Engineer: The target is the stress responsive A/B barrel domain containing protein from Nitzschia inconspicua: MHVKHIVMFTIQDDAPEEKVEAMKQGLLSLPKLVDGFIGFELGVDLKLAAGQDHPAGKNRSIVWTAWFASVPDYERYNESKEHIALVNDLIKPIIVPGSRAAIQYECH

The starting nanobody, numbered sequentially along its chain, is: QVQLVESGGGSVQAGGSLRLSCAASGVISKIFLMGWFRQAPGKQREFVAAILIVVDLTYYADSVKGRFTITRDNAKNTMYLQMDSLKPEDTAVYYCNAGEAGNFGEVNDYWGQGTQVTVSS

The predicted pose of the binder on its target:
Amino acid sequence: MHVKHIVMFTIQDDAPEEKVEAMKQGLLSLPKLVDGFIGFELGVDLKLAAGQDHPAGKNRSIVWTAWFASVPDYERYNESKEHIALVNDLIKPIIVPGSRAAIQYECH
Amino acid sequence: QVQLVESGGGSVQAGGSLRLSCAASGVISKIFLMGWFRQAPGKQREFVAAILIVVDLTYYADSVKGRFTITRDNAKNTMYLQMDSLKPEDTAVYYCNAGEAGNFGEVNDYWGQGTQVTVSS
């Protein structure tokens, strides 16, 4: 059993580009700083012209996907001080409050 | 395409200090993370410290926090590890590491050849 974690959030319109870049690079550093990653992917919304608004809200700006060999490995990542520092120092300051959407699910 | 050269290793008595340097050269425009790892004989390589270059955000292993300080000189493309209050358990080969942003969210690693640090009682 593998566990996949997917999280999306919206970057504030007025976020400085250097802070957005720092946040992206912070996410990409986590596999080196925290043990247990099988894989990861950082994605940025294409901002396509059509199909971007739905009754439940708009597309998010960015997606972070990471997967682990087990639930305990995901939990170690989630509770790691490196991840917590990234969230508090690099993510929260530049995202739209309430825009975070996340799921963890079993995959093969 | 990226070369990392460590220096500053050596022998010191417990409680002493050393300063490691890592000079980066080559195509370094995509380097976003630099750091130090160490490996003692018969042990797995372990994380020591890292710096996220864009904002100078630093990370430390619990075992070195408060004793080691990582810094960077942007003009010289050189990273430093100031190691204070050294203990015998800090004895290891210290490796410089750099993370390069690849395509599609990939991260490529570059490693130096290592520098020996020995701390005697």
């Amino acid at each position: 059993m593998h566990v996949k974690h997917i999280v999306m959030f919206t970057i504030q319109d007025d976020a400085p580009e250097e802070k957005v870049e720092a946040m992206k690079q912070g996410l990409l550093s986590l596999p080196k700083l925290v043990d247990g990653f099988i894989g990861f992917e950082l994605g940025v919304d294409l901002k396509l012209a059509a199909g971007q608004d739905h009754p439940a809200g708009k597309n998010r700006s960015i997606v972070w996907t990471a997967w682990f060999a087990s639930v305990p490995d995901y939990e170690r990542y989630n509770e790691s001080k490196e991840h917590i520092a990234l969230v508090n120092d690099l993510i929260k300051p530049i995202i739209v409050p309430g825009s975070r959407a996340a799921i963890q699910y079993e995959c093969h | 395409q990226v070369q990392l050269v460590e220096s500053g290793g050596g022998s010191v008595q417990a409680g002493g200090s050393l300063r490691l340097s890592c000079a980066a050269s080559g195509v370094i425009s995509k380097i976003f993370l630099m750091g130090w790892f160490r490996q003692a004989p018969g042990k797995q390589r372990e994380f020591v410290a890292a710096i996220l270059i864009v904002v100078d955000l630093t990370y430390y292993a619990d075992s070195v926090k408060g004793r080691f300080t990582i810094t960077r000189d942007n003009a010289k493309n050189t990273m430093y590890l100031q190691m204070d209050s050294l203990k015998p358990e800090d004895t290891a080969v210290y490796y410089c590491n750099a993370g390069e942003a690849g395509n599609f969210g990939e991260v490529n690693d570059y490693w130096g050849q290592g520098t020996q640090v020995t701390v005697s009682s």

Analyst: Every structure and binding outcome here is a computed prediction rather than a measurement.

Engineer: How does binding shift, if at all, with Y59->H + N97->E in the binder?

Analyst: It is predicted to shift downward. Before the swaps, Y59 in CDR2 rests against target L33 and E82, and N97 in CDR3 hydrogen-bonds to target K32. Glutamate might seem a natural partner for that lysine, but this candidate has no reliable pose, so its contacts are unknown and neither swap can be singled out. The start remains the running best.

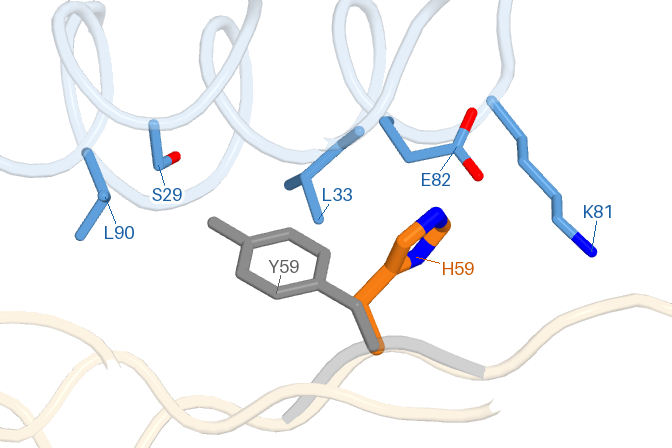
Y59->H, laid onto the earlier design's pose, with the old side chain gray, the new one orange, and target S29, L33, K81, E82 and L90 blue. In every panel, a dashed line is a polar contact in that particular model; the text counts only contacts that most of the models share.

Engineer: Rate L57->M as positive, negative, or null for affinity.

Analyst: Positive, the prediction says. In CDR2, L57 only grazes target L90, whereas methionine lies against A85, D89 and L90. Its longer, flexible side chain probably reaches a surface that branched leucine cannot. M57 joins the running best.

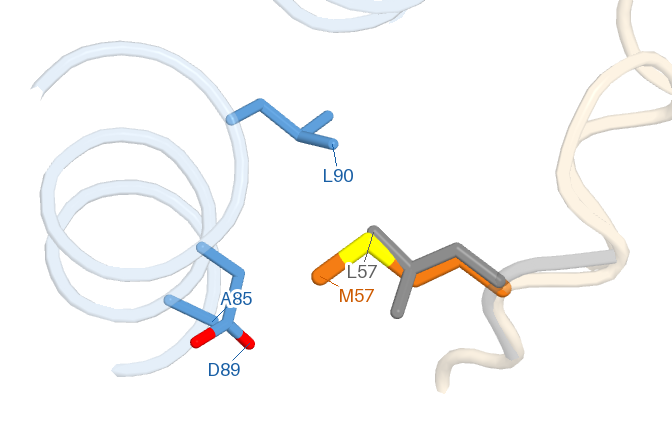
L57->M with target A85, D89 and L90.

Engineer: With V55->A + G105->S, is binding tightened or loosened?

Analyst: Seemingly neither, as modelled. Position 55 in CDR2 trades target A22 for L90. In CDR3, G105 skims target L28 and F40, while serine meets E41 and hydrogen-bonds to the backbone of L42. The new bond may only repay the cost of displacing water, though the swaps could also offset each other. Neither is kept.

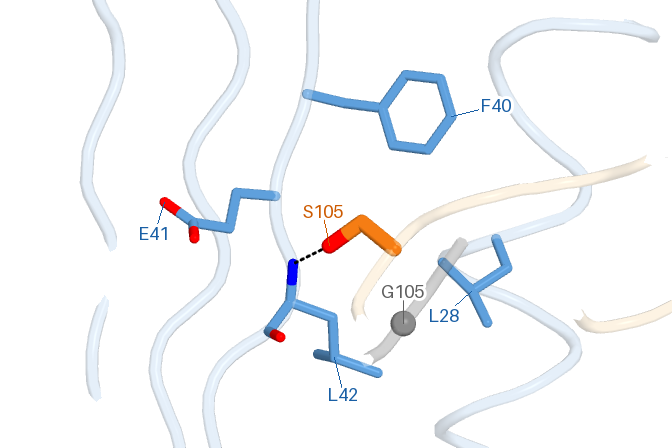
G105->S with target L28, F40, E41 and L42.

Engineer: Does binding shift with F32->W + A98->Q?

Analyst: Predicted binding shifts sharply downward. F32 in CDR1 covers target Q25, L28 and S29 along a helix, and A98 in CDR3 just reaches target K32. Both swaps add bulk, so crowding is plausible, but no dependable pose emerges to show it. Both are dropped.

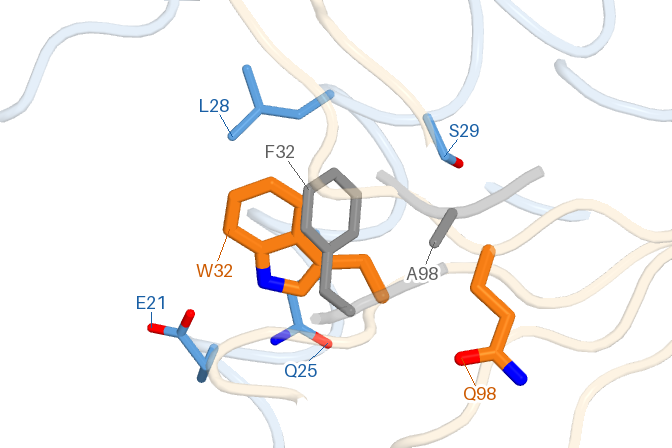
F32->W + A98->Q with target E21, Q25, L28 and S29.

Engineer: How would you rate L52->H + D109->E for affinity?

Analyst: Strongly negative, by the prediction. L52 in CDR2 sits against target Q25, and D109 in CDR3 forms a salt bridge with target K32. Histidine brings a polar ring, and glutamate holds the same charge farther out. Either could disturb the fit, but the candidate cannot be placed with confidence. The running best stands.

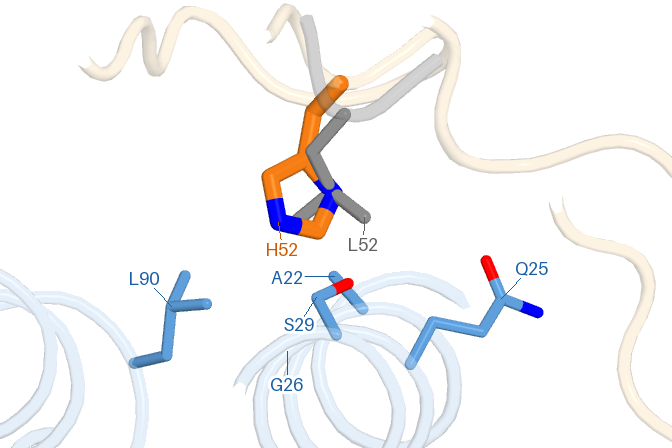
L52->H with target A22, Q25, G26, S29 and L90.

Engineer: Does V54->L + N108->I tighten or loosen binding?

Analyst: It is expected to tighten it greatly. V54 in CDR2 only brushes target E18, A22 and Q25, while the longer leucine settles against E18, E21 and A22, plausibly using the carbon stems of the glutamates. Framework F37 also gains contact with target K32. Position 108 in CDR3 has no lasting contact before or after, so the contacts point toward L54, but the pair shares the credit. Both are carried forward.

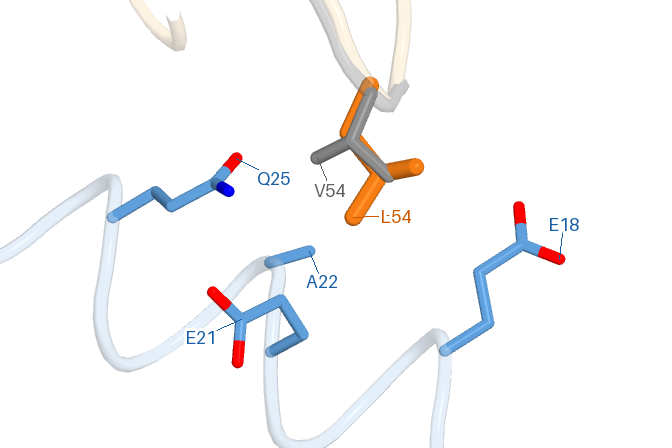
V54->L with target E18, E21, A22 and Q25.

Engineer: What shift, if any, comes with V55->A alone?

Analyst: Essentially none is predicted. Valine's faint contact with target A22 gives way to alanine against L90. Binder L52 picks up target G26, and binder L54 picks up target Q25. The loop seems to resettle without a net benefit, so V55 stays.

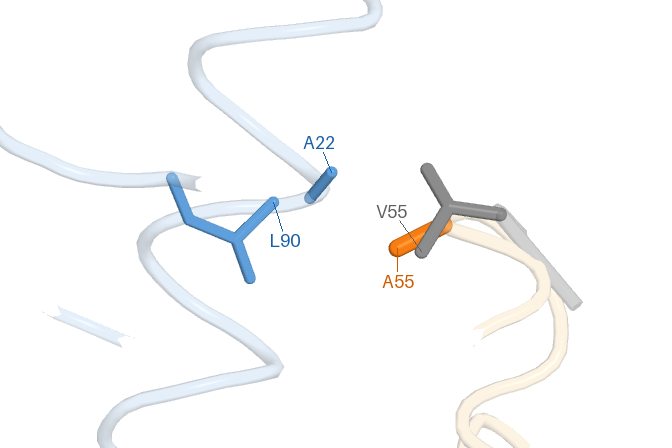
V55->A with target A22 and L90.

Engineer: Is N97->W positive, negative, or null?

Analyst: Most likely null for computed affinity. Asparagine's hydrogen bond to target K32 is replaced by tryptophan lying against the same lysine, and binder M57 gains contact with target D89. Lysine offers both a charged tip and a hydrocarbon stem, and here one kind of contact appears to be worth about as much as the other. The running best keeps N97.

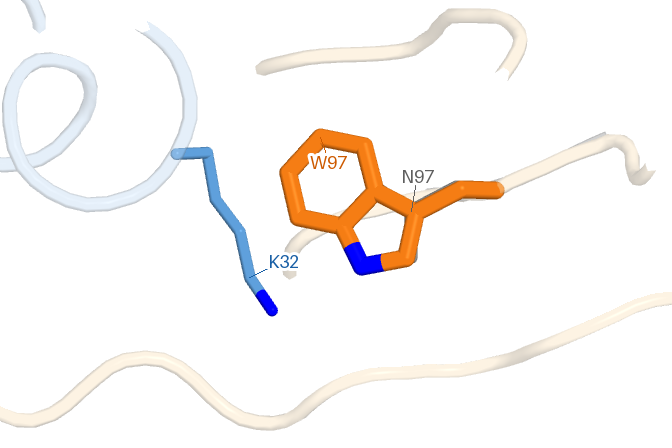
N97->W with target K32.

Engineer: With L33->Y in the binder, is binding tighter or looser?

Analyst: Much looser, by the look of the model. This CDR1 leucine fits against target S29 and K32, and tyrosine retains only K32. Binder L52 also loses target Q25, and binder N97 loses its hydrogen bond to K32. The larger ring may push its neighbors out of position. Leucine stays.

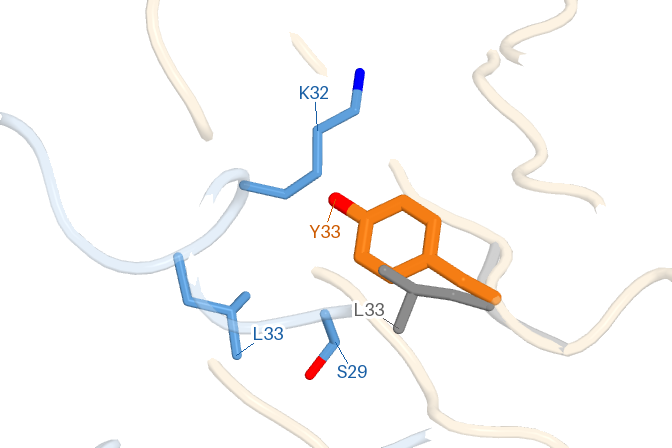
Binder L33->Y with target S29, K32 and L33.

Engineer: Can you tell me how binding shifts with G99->L?

Analyst: It shifts upward in the prediction. G99 in CDR3 hardly reaches target K32, while leucine supplies a side chain to lean on it. Binder M57 gains target D89, although binder N97 gives up its hydrogen bond to K32. The added packing apparently outweighs that loss, and L99 enters the running best.

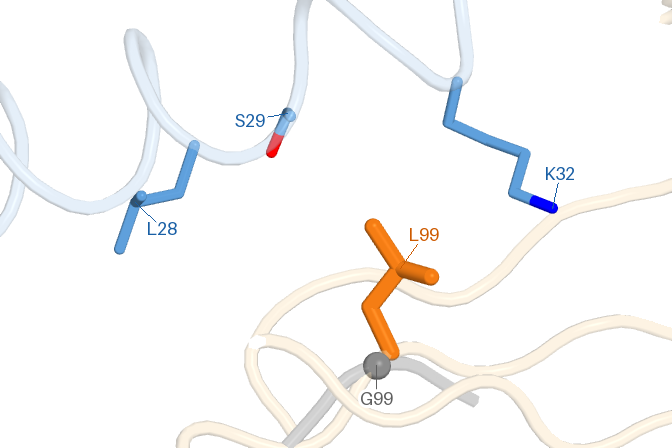
G99->L with target L28, S29 and K32.

Engineer: Rate F32->A + V55->T for affinity.

Analyst: Negative, as computed. Binder F32 spans target Q25, L28 and S29, but alanine holds only Q25. Binder V55 rests on target A22, while threonine merely grazes A22 and L90. Some contacts form elsewhere, but binder L52 loses target Q25, L54 loses target E18, and Y60 loses its backbone hydrogen bond to target K81. Removing the ring is a plausible cause, though threonine may contribute. Neither swap is kept.

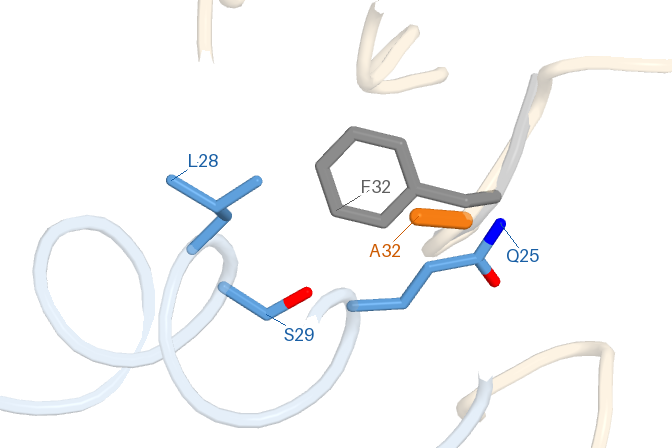
F32->A with target Q25, L28 and S29.

Engineer: Is binding tightened or loosened by L52->H on its own?

Analyst: Loosened, the model suggests. Leucine's contact with target Q25 becomes a set of glancing touches on Q25, G26 and S29, and binder L54 loses target E18. Histidine is thus unfavorable even with binder D109 intact, perhaps because a flat, polar ring fits this helix less well. L52 remains.

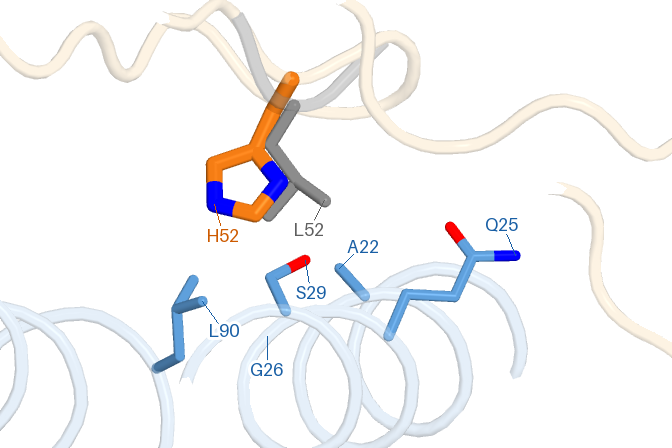
L52->H with target A22, Q25, G26, S29 and L90.

Engineer: Which way, if either, does F32->P shift binding?

Analyst: Downward, in the prediction. Like alanine, proline keeps target Q25 and gives up L28 and S29. Its neighbors find some new contacts, but binder V107 also loses target L28, L52 loses target Q25, and L54 loses target E18. Proline can restrict a loop's backbone, though the resemblance to alanine suggests that lost reach matters. F32 stays.

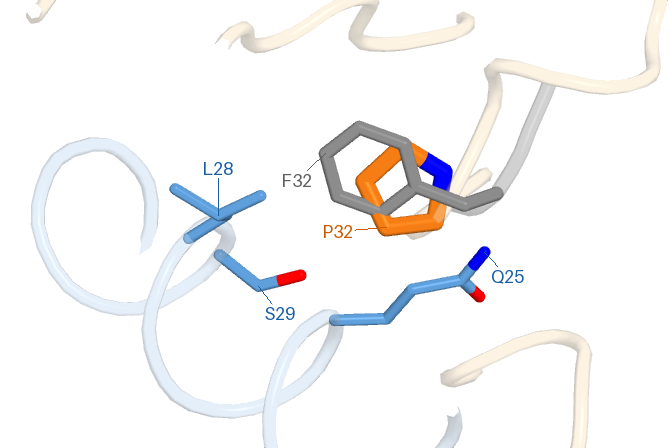
F32->P with target Q25, L28 and S29.

Engineer: Positive, negative, or null for L52->F?

Analyst: Strongly negative for predicted affinity. Phenylalanine lies on target G26 and S29 instead of Q25. Binder L33 loses both target S29 and K32, and binder L54 loses target E18. Since polar and nonpolar rings both fare worse than leucine, shape probably matters more here than hydrophobicity alone. The running best is unchanged.

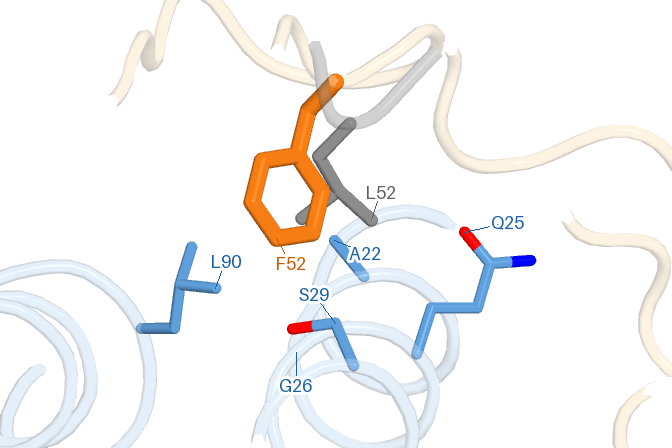
L52->F with target A22, Q25, G26, S29 and L90.

Engineer: Does F104->I tighten binding or loosen it?

Analyst: Seemingly neither, in the model. Neither side chain makes a lasting target contact from this CDR3 position, which may explain the tolerance. Binder F32 loses target S29 at no evident cost. The swap is not adopted.

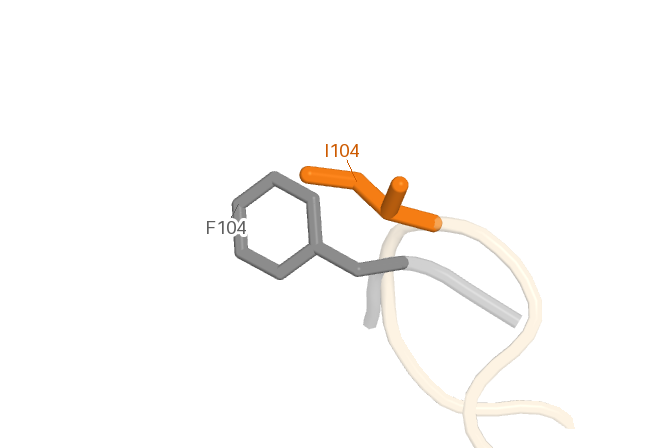
F104->I, with no target residue close enough to be drawn.

Engineer: Is there any shift with A101->Q?

Analyst: Predicted binding stays about level. Alanine in CDR3 has no consistent partner, while glutamine reaches target L28. Binder F32 and V107 already contact that leucine, so a further, flexible partner may add little. A101 stays.

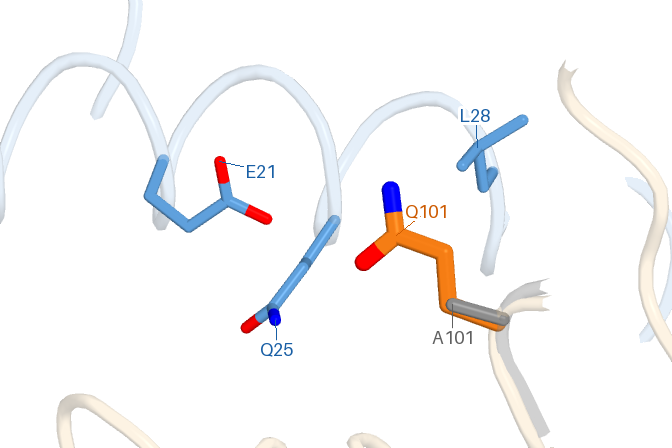
A101->Q with target E21, Q25 and L28.

Engineer: How do you rate L33->R in the binder?

Analyst: Strongly negative, according to the prediction. Leucine nestles against target S29 and K32, and arginine would bring a long, positively charged side chain beside that lysine. Repulsion is possible, as is the crowding suspected with tyrosine, but there is no trustworthy pose to settle it. The swap is dropped.

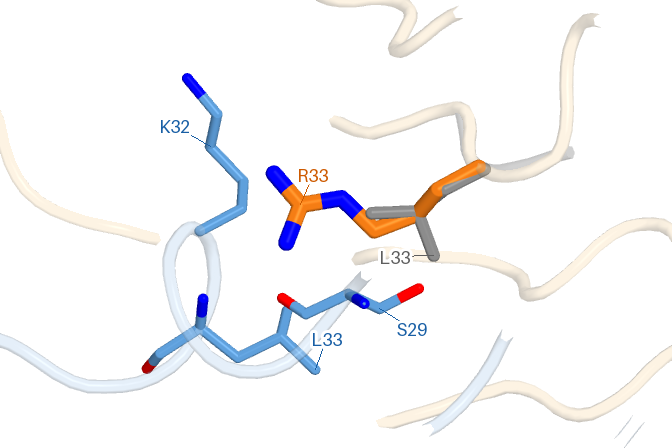
Binder L33->R, laid onto the earlier design's pose, with target S29, K32 and L33.

Engineer: Which design is the best overall?

Analyst: The one carrying V54->L + L57->M + G99->L + N108->I. It is predicted to bind far better than the start, with a confidently modelled interface. Its sequence is: QVQLVESGGGSVQAGGSLRLSCAASGVISKIFLMGWFRQAPGKQREFVAAILILVDMTYYADSVKGRFTITRDNAKNTMYLQMDSLKPEDTAVYYCNALEAGNFGEVIDYWGQGTQVTVSS

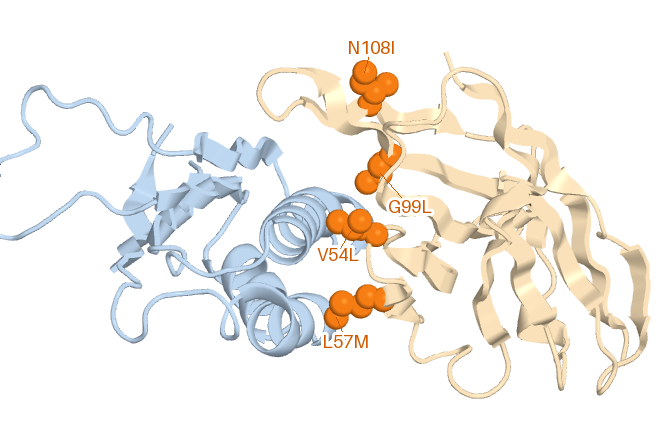
The whole final complex, with the target pale blue, the binder pale orange, and the side chains that differ from the start as orange spheres.

Engineer: What does this target want from a binder?

Analyst: The predictions favor nonpolar side chains long enough to lie along its helices. In CDR2, that means leucine at 54 against target E18, E21, A22 and Q25, though it arrives together with I108, and methionine at 57 against target D89 and L90. Target K32 is a hub, with binder L33, F37 and L99 packed around it and D109 pairing with its charge.

The modelled interface also rests on binder F32 across target Q25, L28 and S29, on binder L52 against Q25, and on binder V107 against target L28 and F40. The binder's aromatic F47 and Y59 meet target L33, while its D62 and the backbone of Y60 hold target K81.

The predictions favor keeping phenylalanine at binder position 32 and leucine at 33 and 52. They argue against shrinking 32, placing tyrosine or arginine at 33, or placing histidine or phenylalanine at 52. New contacts alone, as at 55 and 101, bring no expected gain, so the favored approach is to extend side chains that fall just short of the target while preserving those that already fit.